A nanobody against the Eikenella Pam3 plug gp18 domain

The starting design was a nanobody (VHH) of 118 residues, and how it sat on its target could not be predicted reliably. The target was a cyanophage baseplate Pam3 plug gp18 domain-containing protein from Eikenella. All structures and binding effects described here were computed, not measured.

Target sequence: MEAVKIPFSDQNDFVVEAELDEMTCFLHLAWNDDEAMWTLSLENAENDVILSGIRLVSDWPLLGRFRHLAVPKGELVAVSLDGQPIGRQSFADGSAELVYLPAQTT

Starting design: EVQLVESGGGLVQPGGSLTLSCAASGFTVSDGYMAWYRQAPGKKRELVAGILFDGVLYYMDSVKGRFTISRDNAKNSVYLQMNSLRAEDTAVYYCAAFTRERPDETYWGQGTLVTVSS

In silico complex, binder last:
Amino acid sequence: MEAVKIPFSDQNDFVVEAELDEMTCFLHLAWNDDEAMWTLSLENAENDVILSGIRLVSDWPLLGRFRHLAVPKGELVAVSLDGQPIGRQSFADGSAELVYLPAQTT
Amino acid sequence: EVQLVESGGGLVQPGGSLTLSCAASGFTVSDGYMAWYRQAPGKKRELVAGILFDGVLYYMDSVKGRFTISRDNAKNSVYLQMNSLRAEDTAVYYCAAFTRERPDETYWGQGTLVTVSS
Repeated sequence: MEAVKIPFSDQNDFVVEAELDEMTCFLHLAWNDDEAMWTLSLENAENDVILSGIRLVSDWPLLGRFRHLAVPKGELVAVSLDGQPIGRQSFADGSAELVYLPAQTT
Repeated sequence: EVQLVESGGGLVQPGGSLTLSCAASGFTVSDGYMAWYRQAPGKKRELVAGILFDGVLYYMDSVKGRFTISRDNAKNSVYLQMNSLRAEDTAVYYCAAFTRERPDETYWGQGTLVTVSS
């Protein structure tokens, strides 16, 4: 299974539509100035909120803790391409990527 | 205390192979994200390959098909098998760890130099 890169906008708050393991999702990305980190909220195709405001911690599985919810079966990971903590500009300047790793075996 | 020690760097001709090793102490390699980064002179440090705690592998396009990251839990070590080496692979290679206990911190080894030259 090949990784899928999630496109990022150079805005403090935006939404990306993505198909993650045949599930249409809306990913809401927001920069939290007080904590100096990005947060993720996830909605299904009907705009039902599945996850709200989870922290984008570098190089850590984002969905694995939430398998009791209707999240996509694969994994989201914020990959630090330079090994530095992920900051406000990291996705826009290409030093980090948000990557979906599709489920390999059910 | 988390400690990472790289070894296996050296001088190799283009088309050659090297195996880098990273021995970890102070945490269990299967409980974290382990990665190899490299930094060539005058360039930014860049990710080479990573292995998640569940065993999922991630490679940069520039090394995909040539490099293989692996983990040996019994030796608490991570390896980077480098094949078909090119001059642009010349760099200091660093082992990095992102642990479950402190996911906002990066632990680094001291680096091992790989030189690919005729």

Residues are numbered sequentially along each chain, not by an antibody convention. Each variant was made from, and compared with, the best design up to that point, called the baseline.

1. The binder's Tyr58, in the CDR2 loop, had no assignable contacts when it was changed to Asn. The variant showed reduced predicted binding to the target. Its placement was also uncertain, so contacts could not explain the result, and Tyr58 stayed.

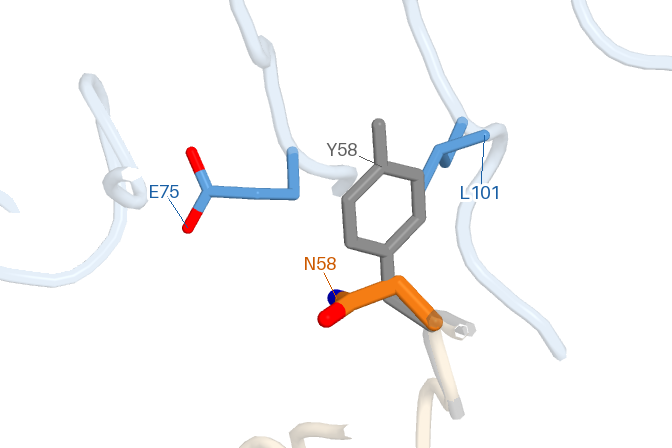
Binder Tyr58 to Asn, with the old binder laid onto the new pose, showing the old side chain in gray, the new in orange and target Glu75 and Leu101 in blue. Only one of the repeated predictions is pictured each time, with dashes for its possible hydrogen bonds; the description keeps to bonds found in a majority of the models.

2. Arg100 to Tyr altered a CDR3 residue whose partners were likewise unknown. With this edit in the binder, predicted affinity rose. The complex now had a defined arrangement, in which Tyr100 lay against target Trp60 and Arg65 and hydrogen-bonded to the latter. A neutral ring probably suited those neighbours better than another positive charge. This variant became the baseline.

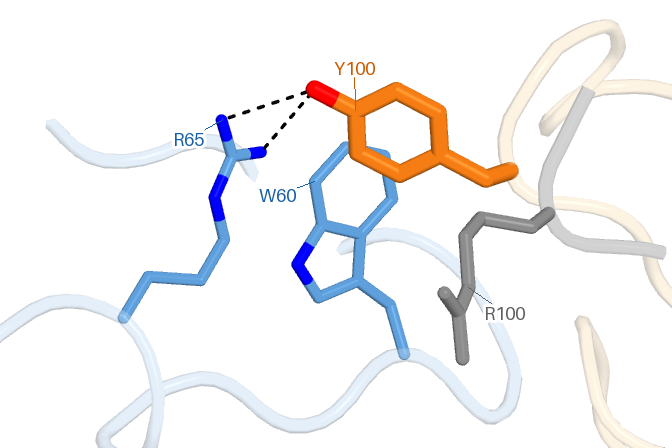
Binder Arg100 to Tyr, with target Trp60 and Arg65.

3. Tyr58 to Ala removed a binder ring that now rested on target Ala3, Val79 and Leu101. Affinity was predicted to decrease sharply. The variant could no longer be placed reliably, which suggested that a methyl group was too small to cover this hydrophobic patch. Tyr58 was retained.

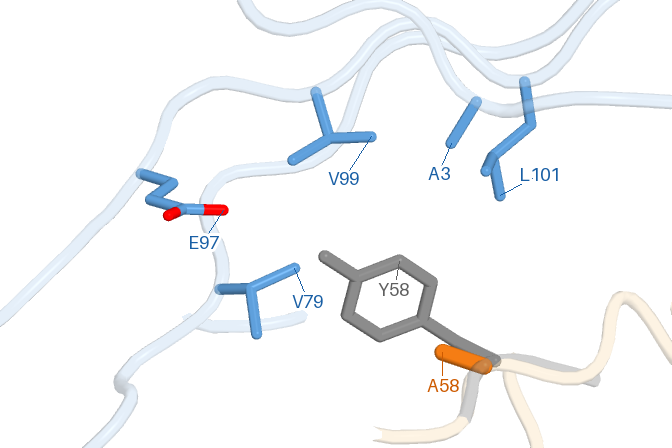
Binder Tyr58 to Ala, laid onto the baseline pose, with target Ala3, Val79, Glu97, Val99 and Leu101.

4. Tyr33 to Asn shortened a CDR1 side chain that touched target Asp59. Predicted binding moved in neither direction to any clear extent. Asn33 hydrogen-bonded to the backbone of Asp59 and touched both that residue and target Trp60, perhaps making up for the missing ring. The edit was not carried forward.

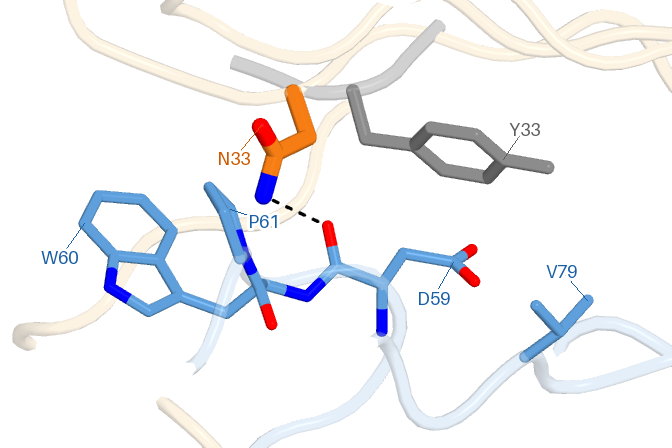
Binder Tyr33 to Asn, with target Asp59, Trp60, Pro61 and Val79.

5. Phe98 to Tyr added a hydroxyl to a CDR3 ring that also lay against target Asp59. Bearing this substitution, the binder was predicted to bind less strongly. No dependable arrangement emerged to show whether the hydroxyl was crowded or lacked a partner. The baseline stood.

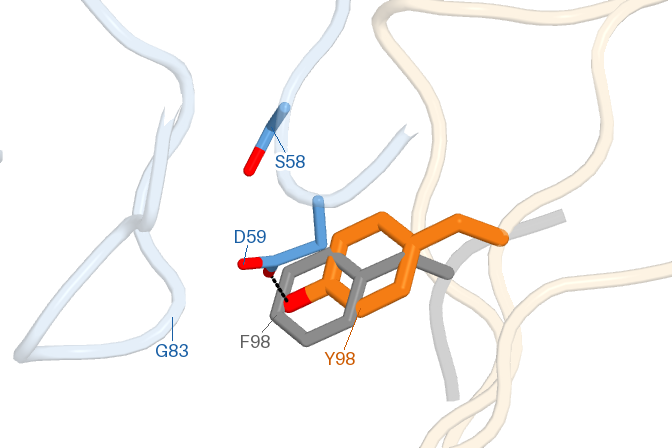
Binder Phe98 to Tyr, with target Ser58, Asp59 and Gly83.

6. Phe98 to Lys replaced the same binder ring beside target Asp59 with a flexible, positively charged chain. The edit was a predicted gain for binding. Lys98 hydrogen-bonded to the backbone and side chain of target Ser58 and lay along Asp59 and Trp60, so its reach and terminal amine probably suited this loop. Binder Pro103 also met Trp60, and binder Asp104 formed a salt bridge with target Arg55, although binder Arg45 and Thr106 lost hydrogen bonds to the target backbone at Asp82 and Gly83. Lys98 joined the baseline.

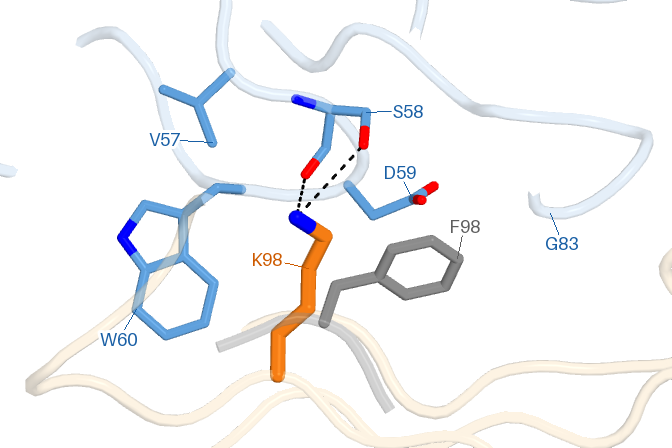
Binder Phe98 to Lys, with target Val57, Ser58, Asp59, Trp60 and Gly83.

7. Lys98 to Asn put a short, neutral amide where the binder engaged target Ser58, Asp59 and Trp60. The variant showed greatly reduced binding in the prediction, and its position on the target became uncertain. Polarity alone was apparently not enough without lysine's length or charge. Lys98 was kept.

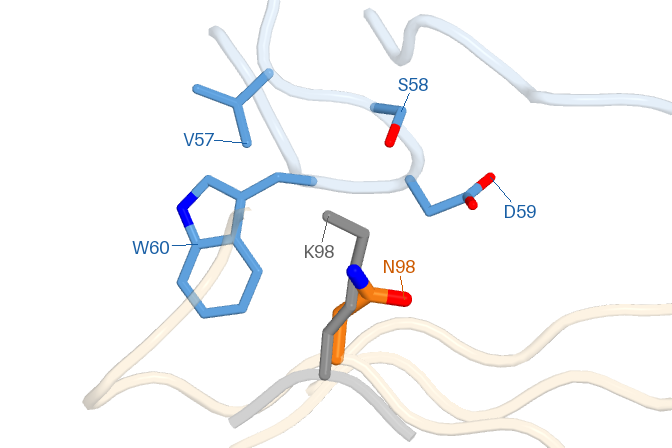
Binder Lys98 to Asn, with target Val57, Ser58, Asp59 and Trp60.

8. Leu52 to Glu introduced an acid at a CDR2 position that only grazed target Leu101. When it went into the binder, computed affinity fell steeply. No reliable placement remained, but a carboxylate may have been costly to bury near hydrophobic target Val77 and Leu101, however light the original contact. Leu52 stayed.

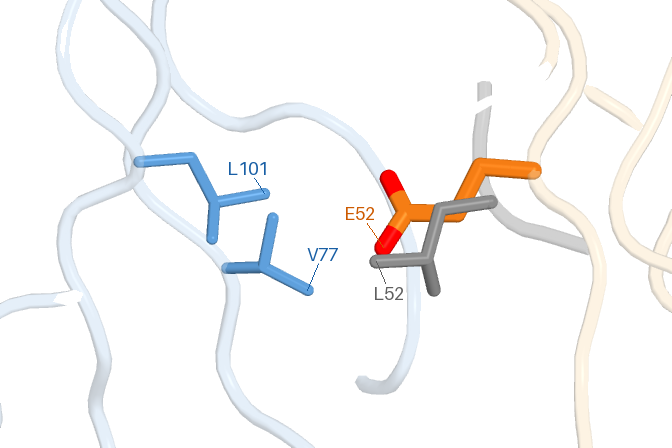
Binder Leu52 to Glu, laid onto the baseline pose, with target Val77 and Leu101.

9. Phe53 to Ala trimmed a CDR2 side chain that contacted target Pro61, Glu75 and Val77. With this edit, affinity was expected to increase. Ala53 sat against target Trp60 and Pro61, while binder Leu52 reached Val77 and binder Asp54 reached Pro61. Binder Arg45 also regained its hydrogen bond to the backbone of target Asp82. Removing bulk probably let the whole loop settle closer, and Ala53 was carried forward.

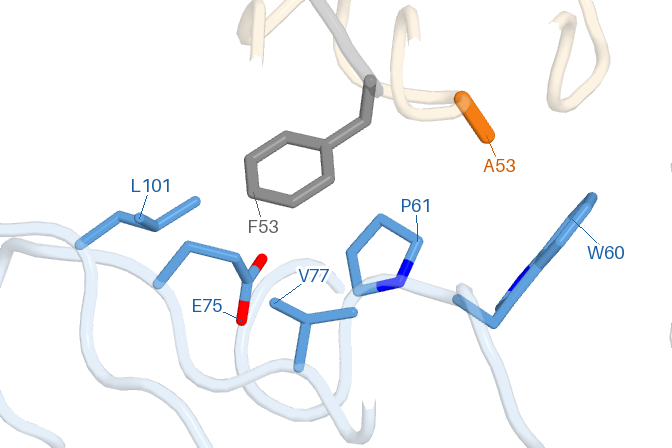
Binder Phe53 to Ala, with target Trp60, Pro61, Glu75, Val77 and Leu101.

10. Asp104 to Tyr replaced the CDR3 acid that was paired with target Arg55. On balance, modelled binding stayed about level. Tyr104 gave up the salt bridge and leaned on target Met37 and Val57, apparently an even trade of charge pairing for hydrophobic contact. The baseline kept Asp104.

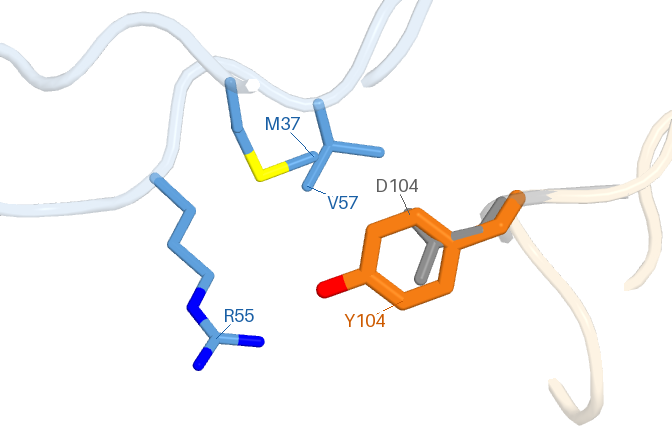
Binder Asp104 to Tyr, with target Met37, Arg55 and Val57.

11. Tyr33 to Lys exchanged the CDR1 ring, by now touching both target Asp59 and Trp60, for a positive charge. So substituted, the binder was predicted to bind far less strongly. Lys33 formed a salt bridge with Asp59, but Trp60 lost contact with binder positions 33, 98 and 103, and the bridge from binder Asp104 to target Arg55 disappeared. The new ion pair seemingly could not repay that wider disruption, and Tyr33 remained.

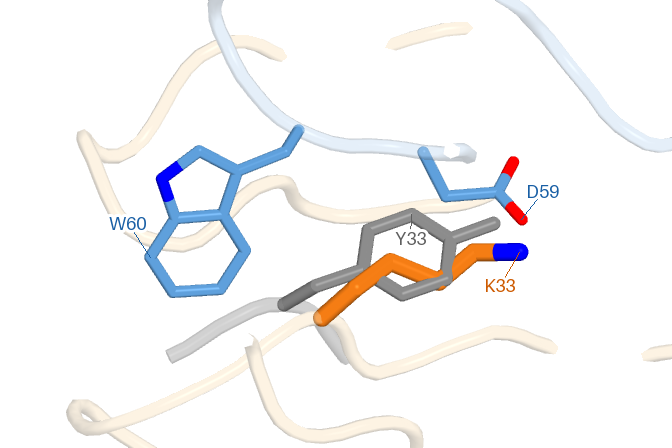
Binder Tyr33 to Lys, with target Asp59 and Trp60.

12. Ala53 to Tyr placed a ring where the binder's methyl group met target Trp60 and Pro61. The edit was a loss for computed binding. Tyr53 touched the same residues, but binder Leu52 parted from target Val77 and binder Asp54 from Pro61. The ring probably held its neighbours off the surface, and the baseline was unchanged.

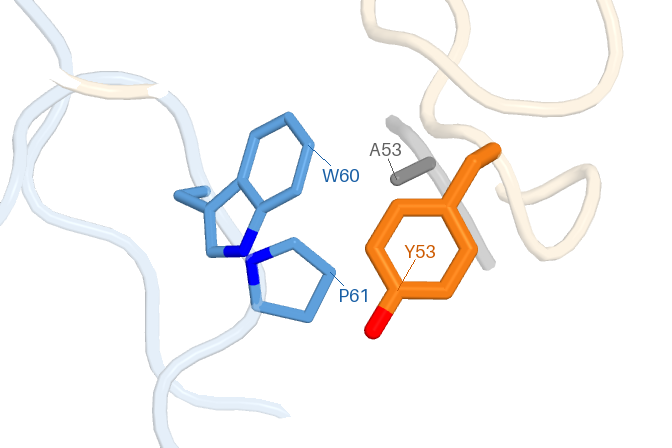
Binder Ala53 to Tyr, with target Trp60 and Pro61.

13. Asp54 to Leu removed a CDR2 acid that touched target Pro61 and lay near the like charge of target Glu75. The variant showed weaker predicted binding. Leu54 contacted Glu75 instead of Pro61, and binder Met60 lost contact with target Leu81. Any relief of repulsion was apparently outweighed by a poorer fit, so Asp54 stayed.

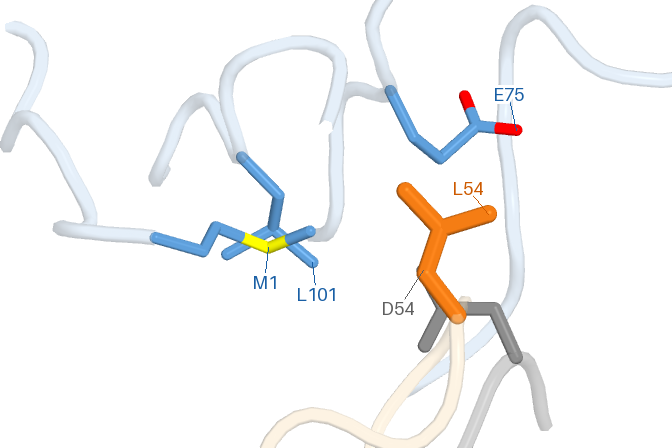
Binder Asp54 to Leu, with the old binder laid onto the new pose, beside target Met1, Glu75 and Leu101.

14. Tyr100 to Pro altered a CDR3 residue that by this stage only brushed target Trp60. With proline in the binder, predicted affinity roughly held. Pro100 rested against Trp60, while the salt bridge from binder Asp104 to target Arg55 was lost, and these effects may have cancelled. Tyr100 was retained.

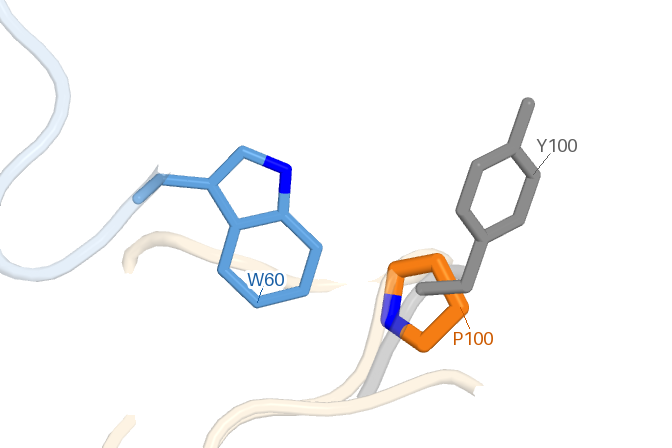
Binder Tyr100 to Pro, with target Trp60.

15. Tyr33 to Asn was tried again, now in a binder carrying Lys98 and Ala53, where the ring touched target Asp59 and Trp60. Affinity was predicted to decrease greatly. Asn33 made the same contacts as in variant 4, but binder Lys98 lost its hydrogen bond to the backbone of target Ser58, and binder Pro103 left Trp60. The ring had probably come to support CDR3 contacts that the earlier baseline lacked. Tyr33 was kept.

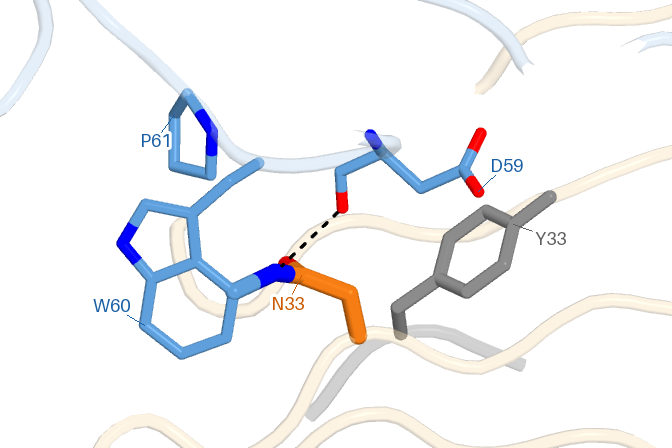
Binder Tyr33 to Asn, with target Asp59, Trp60 and Pro61.

16. Ala53 to Trp put the largest aromatic side chain at the binder position facing target Trp60 and Pro61. Bearing it, the binder bound less strongly in the model. Trp53 kept only the Pro61 contact, and binder Leu52 gained contact with that proline as binder Asp54 lost it. As with Phe and Tyr, bulk seemed to disturb the seating of the loop. Ala53 remained.

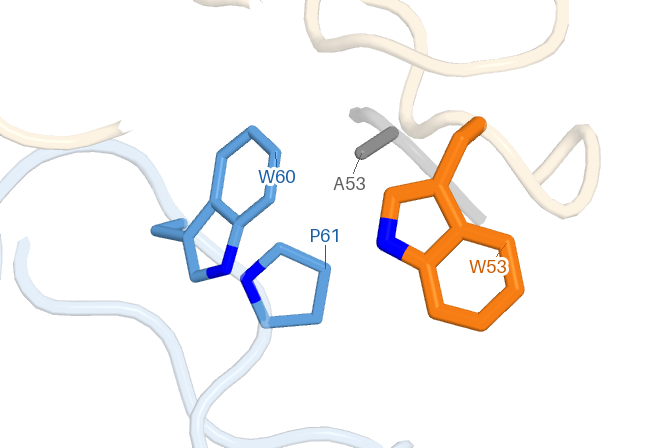
Binder Ala53 to Trp, with target Trp60 and Pro61.

17. Val56 to Tyr enlarged a CDR2 residue that scarcely reached target Leu101. The edit was a gain for predicted binding. Tyr56 spread across target Gly74, Glu75 and Leu101, while binder Leu52 picked up target Pro61 and binder Asp54 met Glu75. The ring probably covered surface that valine was too short to reach. This variant became the baseline.

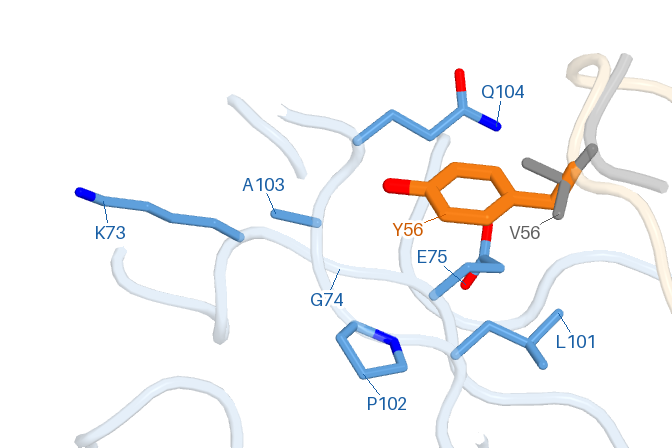
Binder Val56 to Tyr, with target Lys73 through Glu75 and Leu101 through Gln104.

18. Tyr58 to Arg replaced a binder ring that lay across target Val79, Val99 and Leu101 and hydrogen-bonded to target Glu97. The predicted direction for binding was steeply downward. Arg58 formed a salt bridge with Glu97 but left the hydrophobic patch. Binder Leu52 and Ala53 lost target Pro61, and Ala53 also lost target Trp60, although binder Tyr100 gained contact there. Charge pairing was apparently no substitute for the ring, and Tyr58 stayed.

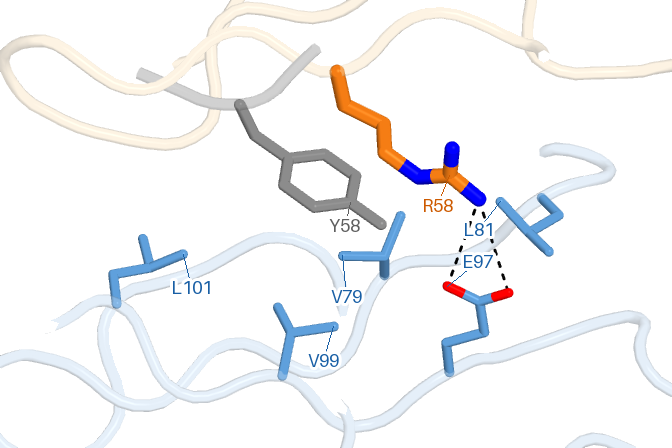
Binder Tyr58 to Arg, with target Val79, Leu81, Glu97, Val99 and Leu101.

The best design overall was variant 17, which combined Phe53 to Ala, Val56 to Tyr, Phe98 to Lys and Arg100 to Tyr. It ranked far above the start in predicted binding, and its interface was modelled with confidence.

Final design: EVQLVESGGGLVQPGGSLTLSCAASGFTVSDGYMAWYRQAPGKKRELVAGILADGYLYYMDSVKGRFTISRDNAKNSVYLQMNSLRAEDTAVYYCAAKTYERPDETYWGQGTLVTVSS

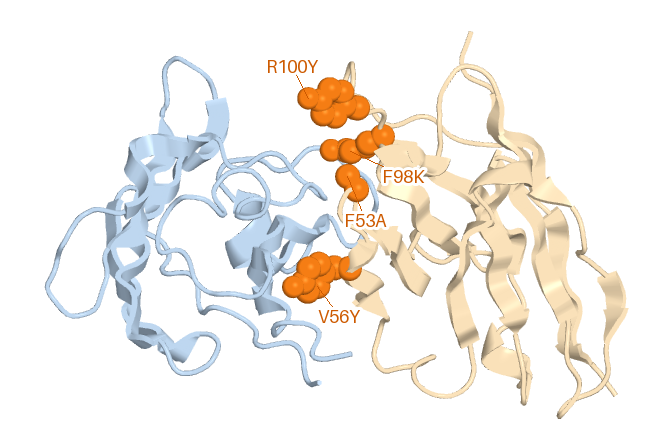
The whole final complex, with the target in pale blue, the binder in pale orange and side chains that differ from the start as orange spheres.

The predictions favored a binder that covered the target's hydrophobic strands with CDR2. That meant Tyr58 over target Val79, Val99 and Leu101 with a hydrogen bond to Glu97, Tyr56 across target Gly74, Glu75 and Leu101, and nonpolar Leu52 against target Pro61 and Val77. Binder position 53 did best when small, and Asp was preferred to Leu at 54 despite the nearby target acid.

Along the target loop from Ser58 to Pro61, the predictions favored a long, positive hydrogen-bond donor at binder position 98, with Tyr33 and Pro103 joining it around target Trp60. Other CDR3 positions were more tolerant, accepting Tyr or Pro at 100 and Asp or Tyr at 104. Binder framework residues Tyr37, Leu47, Met60 and Trp108 met the target from Ser80 to Gly83, although their preferences went untested.

The predictions disfavored an acid at binder position 52, aromatic bulk at 53, a ring or short amide at 98, and loss of the tyrosine at 58 or, once the surrounding contacts had formed, at 33. At neither tyrosine did a new salt bridge make up for the ring it replaced.